# A nanobody interface with the protein component of ribonuclease P

The starting design is a 117-residue nanobody that lays its CDR3 along a strand of its target, the ribonuclease P protein component from Chloroflexota. All structures and outcomes described here are computed, and none comes from an experiment.

Target sequence: MEKKFRLRKSKDFLQFRSGRKTYSDQLLRILFRFNCTSFSRVGFSVGKNVGNAVTRNRIKRRLREIVVLSDLLSSFQGDLIIIAKPNSGKSSFDDIRNSLISLVKRI

Starting nanobody: QVQLQESGGGLVQAGGSLRLSCAASGSHFGIDAMGWYRQAPGKQRELVAVIVNGKPRLADSVKGRFTISRDNAKNTVYLQMDSLRPEDTAVYYCNALQFGDEIEAYWGQGTQVTVSS

Numbering is sequential rather than by an antibody scheme, and residues belong to the binder unless assigned to the target. Ile103 and Ala105 form backbone hydrogen bonds with target Val42 and Ser40. Leu97, Phe99 and Trp107 cover a helical patch around target Val68 and Leu73, while Gln1 and Tyr106 meet target Phe39. Each mutant is compared with the template, the best design up to that point.

## CDR3 on the target's helices and strand

The first mutant combines Gly30 to Ile and Asp32 to Asn, at sites without steady contacts, with Leu97 to Val, where leucine touches target Val68 and Leu73. It ranks worse. Valine hardly reaches either partner, but the CDR1 swaps, although still out of contact, may share the cost.

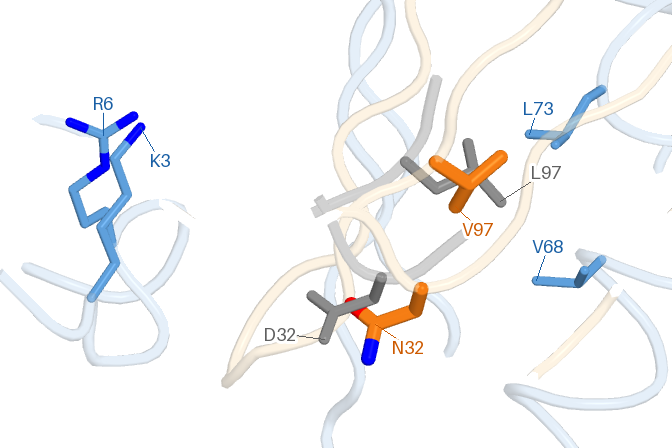
Leu97 to Val and Asp32 to Asn (old side chains gray, new orange), with target Val68 and Leu73 (blue). Dashes in these pictures mark polar contacts in a single prediction; the description keeps to bonds found in a majority of the models.

Glu102 to Phe replaces an acid lying against target Val42 and Gly43. The swap is predicted to be beneficial and enters the template. The ring keeps both contacts and adds target Arg8 and Ile81, while Glu104 reaches target Arg41 and Tyr37 hydrogen-bonds to the backbone of target Ser70. Removing a charge from a nonpolar surface may matter as much as the added packing.

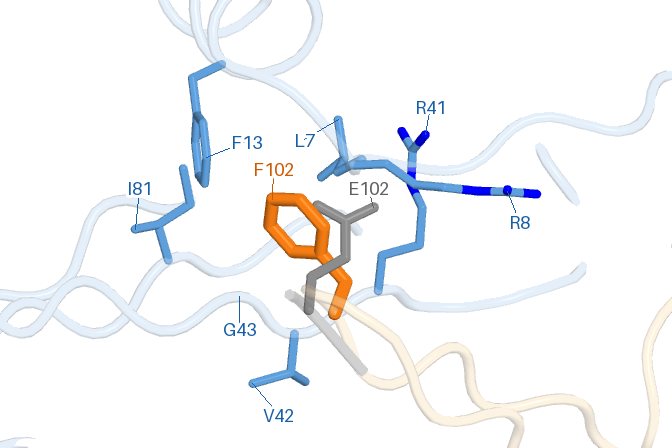
Glu102 to Phe, with target Arg8, Val42, Gly43 and Ile81.

Phe29 to Ile, outside the interface, comes with Leu97 to Arg over target Val68 and Leu73, and Tyr106 to Trp against target Phe39. This mutant ranks far worse and has no reliable pose. A charge on the hydrophobic patch is a plausible cause, though it is not tested alone.

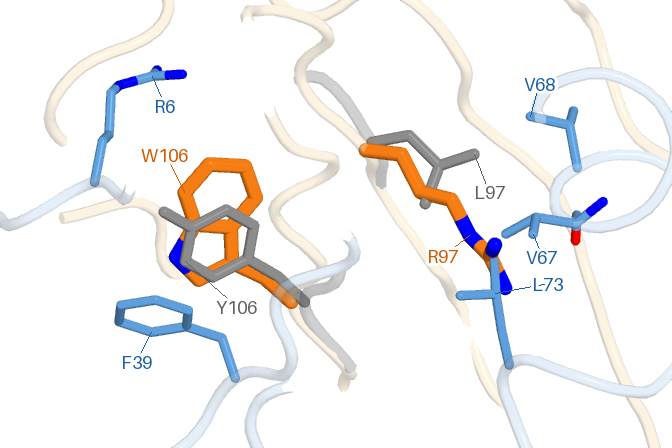
Leu97 to Arg and Tyr106 to Trp, laid onto the template's pose, with target Phe39, Val68 and Leu73.

The next swaps are His28 to Phe, at a site without steady contact, Phe99 to Tyr, against target Arg64 and Val68, and Tyr106 to Met, on target Phe39. Together they are predicted to be strongly deleterious. Tyr99 and Met106 keep the same partners and Phe28 gains target Phe5, so the contacts do not explain the drop.

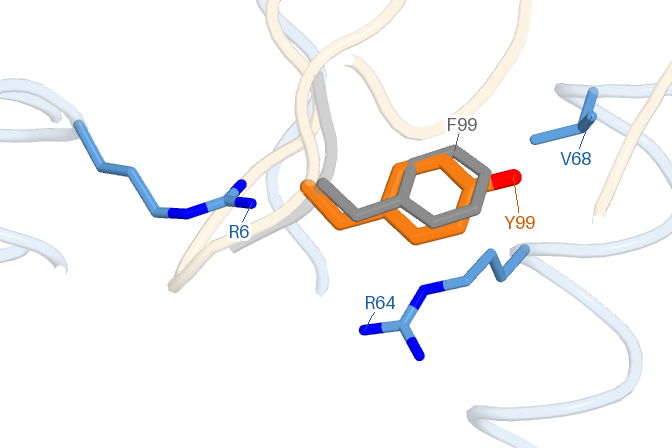
Phe99 to Tyr, with target Arg64 and Val68.

## The strand-pairing segment

Phe102 to His, Ile103 to Thr, Glu104 to Asp and Tyr106 to Phe alter the stretch covering target Phe39 through Phe44, where Ile103 also meets target Arg64 and Val67. The result ranks far worse and cannot be placed with confidence. Smaller, more polar side chains may shelter the paired backbones less well.

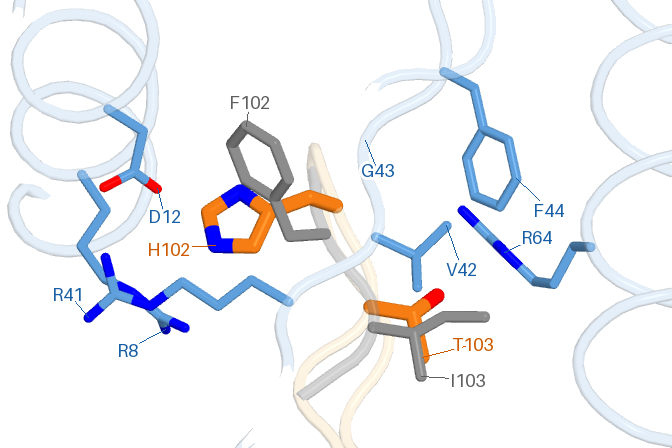
Phe102 to His and Ile103 to Thr, with target Val42, Phe44 and Arg64.

Phe102 to Gly removes the ring touching target Arg8, Val42, Gly43 and Ile81. It is joined by Phe29 to Leu, off the interface, and Tyr106 to Phe, on target Phe39. The combination is predicted to be neutral, and the template stands. Gly102 only grazes the target, while Phe106 keeps its partner. Neither the ring at 102 nor the hydroxyl at 106 appears essential in this setting.

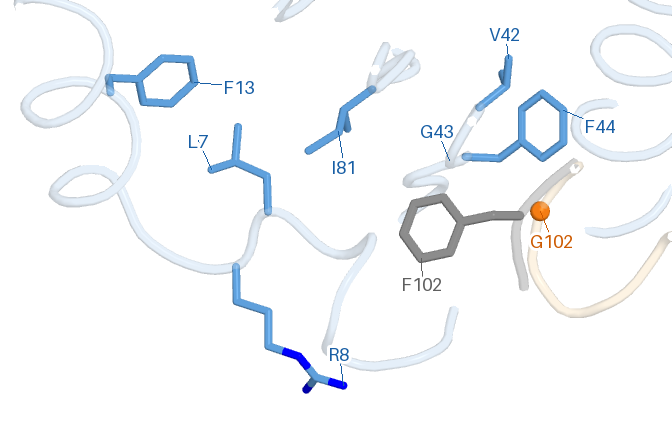
Phe102 to Gly, with target Arg8, Val42 and Ile81.

Another mutant carries Arg57 to Tyr, Asp101 to Glu, Ile103 to Leu and Glu104 to Val. Beforehand, Arg57 touches target Leu69, Asp101 skims target Lys9, Ile103 meets target Phe44, Arg64 and Val67, and Glu104 lies on target Phe39 and Arg41. It ranks better and becomes the template. Leu103 retains the backbone bond and nestles among target Val42, Phe44 and Val67, Tyr57 and Val104 inherit their partners, and Glu101 remains peripheral. Trading charges for more hydrophobic groups may help, but no single swap can be credited.

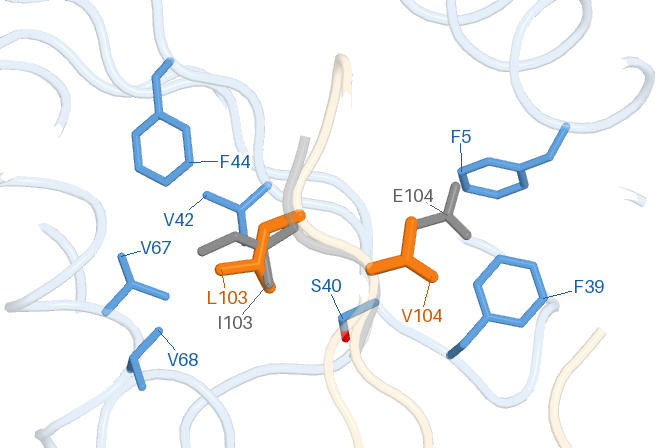
Ile103 to Leu and Glu104 to Val, with target Phe39, Val42, Phe44 and Val67.

Phe29 to Leu returns with Phe102 to Val, Leu103 to Gly and Ala105 to Gly. The three CDR3 residues touch, among others, target Phe13, Phe44 and Leu73, respectively. The prediction is strongly deleterious, with no dependable pose. Two glycines probably both strip away packing and loosen the backbone that pairs with the target.

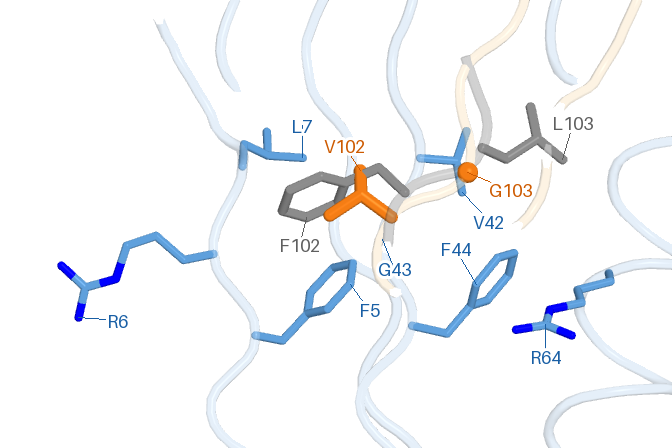
Phe102 to Val and Leu103 to Gly, with target Val42, Gly43 and Phe44.

## The CDR1 and CDR2 flank

Gly30 to Pro restrains a position that has no steady partner. Its rank is essentially unchanged, and it is not retained. Proline also stays off the target, which probably accounts for the indifference.

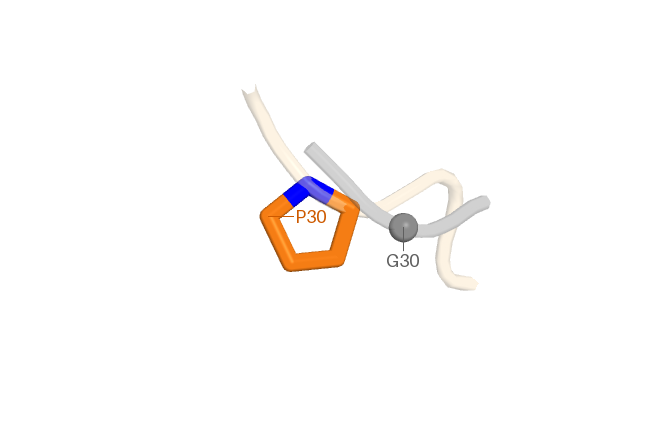
Gly30 to Pro, with no target residue near enough to be drawn.

His28 to Asp and Val52 to Tyr, both at sites lacking steady contact, accompany Leu97 to Val over target Val68 and Leu73. This mutant ranks better, and all three swaps carry forward. Tyr52 now spans target Glu65, Val68 and Leu69, whereas Asp28 stays clear and Val97 makes only light contact. The tyrosine's reach onto the helix is the likeliest explanation, although its effect is not isolated.

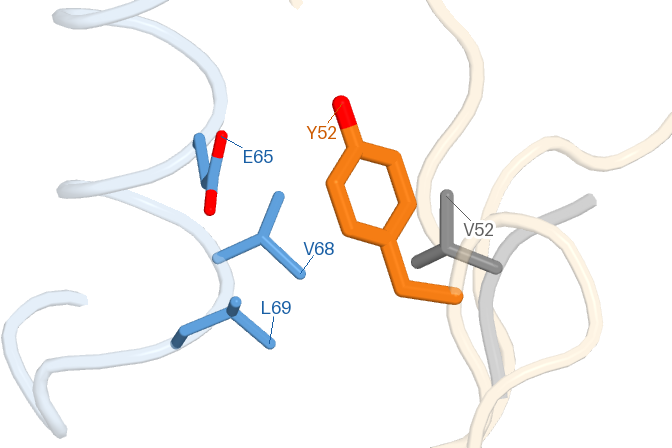
Val52 to Tyr, with target Glu65, Val68 and Leu69.

## The interface core and its rim

Phe102 now touches target Leu7 and Phe13, Leu103 target Val42, Phe44 and Val67, and Tyr106 target Phe39. Swapping Phe102 to Leu, Leu103 to Trp and Tyr106 to Ile gives a mutant that ranks far worse. Trp103 adds target Arg64 and Val68, but Leu102 keeps only target Phe13, Ile106 scarcely meets target Phe39, and Glu101 and Val104 lose contacts. The bulky indole may displace its neighbours.

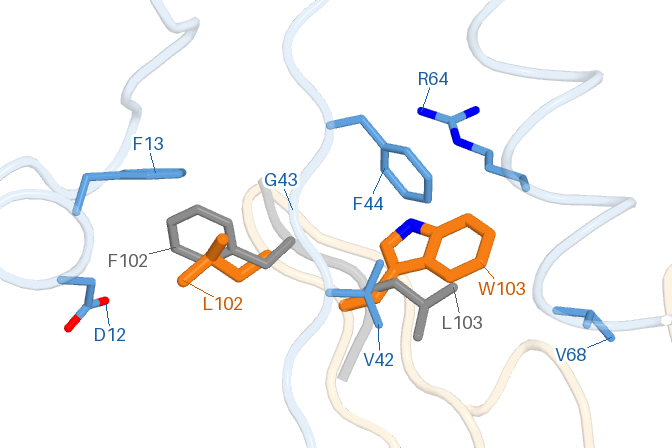
Leu103 to Trp and Phe102 to Leu, with target Phe13, Val42, Phe44 and Arg64.

Val97 to Met lengthens a residue that brushes target Val68 and Leu73, Glu101 to Ala shortens one touching target Lys9, and Tyr106 to Trp enlarges the ring on target Phe39. The set is predicted to be deleterious. Met97 packs more fully and Trp106 keeps its partner, but Ala101 disengages and framework packing on target Phe39 and Ser74 is lost. These losses at the rim may outweigh the gain.

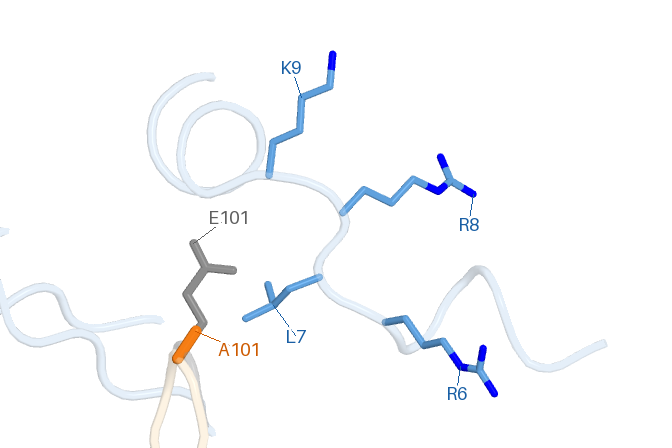
Glu101 to Ala, with target Arg6, Arg8 and Lys9.

Phe99 to Trp, Leu103 to Glu, Val104 to Gln and Tyr106 to Met change residues resting on target Val68, Phe44, Arg41 and Phe39, respectively. The mutant ranks far worse, and its placement is uncertain. Burying a carboxylate in the hydrophobic site of Leu103 is a likely liability, though the other swaps may contribute.

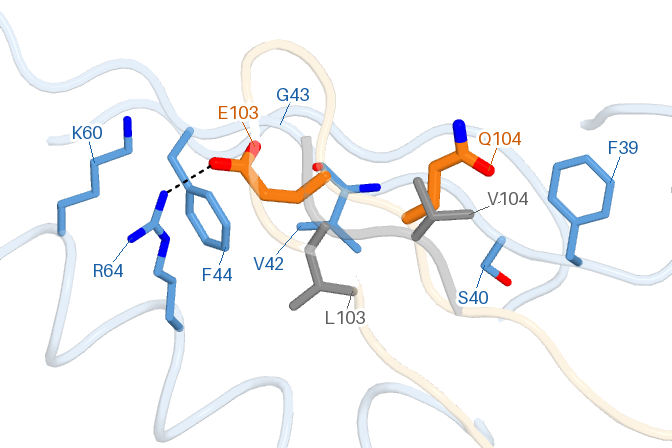
Leu103 to Glu and Val104 to Gln, with target Phe39, Val42 and Phe44.

Val50 to Trp, Tyr52 to Phe and Val97 to Met all face the patch around target Val68, which the tyrosine covers and the valines only skim. Combined with Tyr106 to Leu, on target Phe39, they are predicted to be strongly deleterious. No convincing pose emerges, so crowding by tryptophan and loss of the ring at 106 remain conjectures.

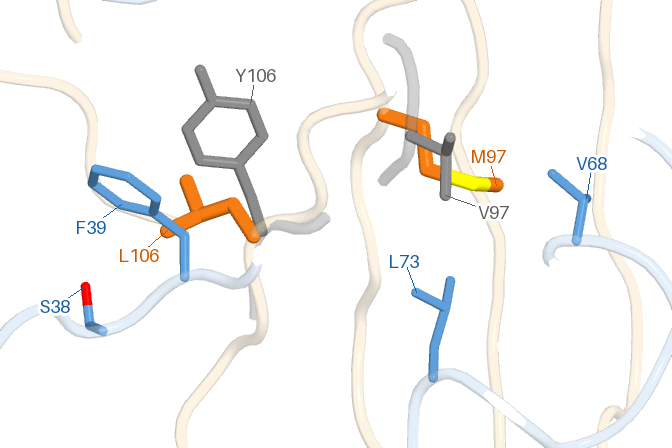
Tyr106 to Leu and Val97 to Met, with target Phe39, Val68 and Leu73.

Ala33 to Ile enlarges a residue that just reaches target Val68. It ranks worse. Isoleucine sits more firmly on that valine, yet Glu101 loses target Lys9, suggesting that the added bulk shifts CDR3.

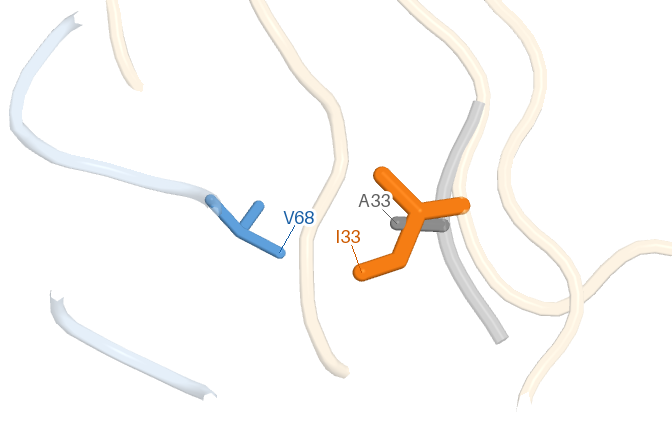
Ala33 to Ile, with target Val68.

Tyr52 to Gln and Asn95 to Glu alter residues that respectively cover target Glu65, Val68 and Leu69 and graze target Leu73. With them come Phe102 to Leu, at target Leu7 and Phe13, and Val104 to Tyr, at target Phe39 and Arg41. This mutant ranks far worse. Gln52 nearly leaves the helix, Glu95 presses on target Leu73, Leu102 moves to target Arg41 and Val42, and Tyr104 keeps the valine's partners. Lost helix coverage and a charge against leucine may both contribute.

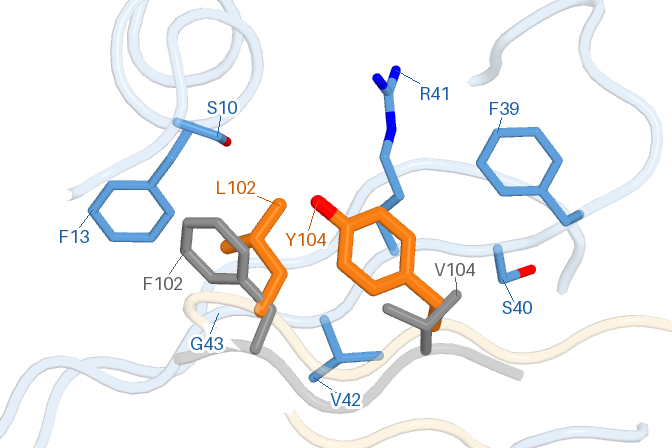
Phe102 to Leu and Val104 to Tyr, with target Phe13, Phe39, Arg41 and Val42.

## The interface as a whole

The best design is the mutant that introduces Tyr52, and it ranks far better than the start, with a confidently predicted interface. Its accumulated swaps are His28 to Asp, Val52 to Tyr, Arg57 to Tyr, Leu97 to Val, Asp101 to Glu, Glu102 to Phe, Ile103 to Leu and Glu104 to Val.

Final nanobody: QVQLQESGGGLVQAGGSLRLSCAASGSDFGIDAMGWYRQAPGKQRELVAVIYNGKPYLADSVKGRFTISRDNAKNTVYLQMDSLRPEDTAVYYCNAVQFGEFLVAYWGQGTQVTVSS

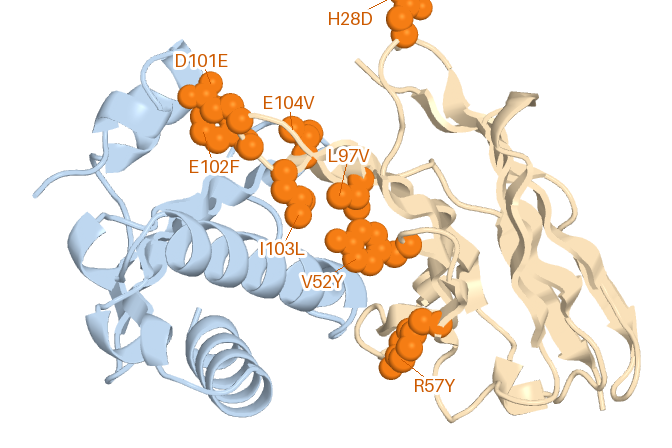
The final complex, with the target pale blue, the binder pale orange and side chains that differ from the start as orange spheres.

The predictions favor a binder whose residues 103 and 105 pair with the backbone of target Val42 and Ser40, with leucine or isoleucine at 103. Around this anchor they favor an uncharged residue such as phenylalanine at 102, valine at 104, and tyrosine or phenylalanine at 106 against target Phe39. On the target's helical face they favor aromatic cover from Tyr52, Tyr57, Phe99 and Trp107, with rim contacts to target Lys9 and Ser74 preserved.

They disfavor extra bulk at 33 and, judging only from combined swaps, glycine, tryptophan or polar residues at 103, non-aromatic residues at 106, and charges facing target Val68 and Leu73.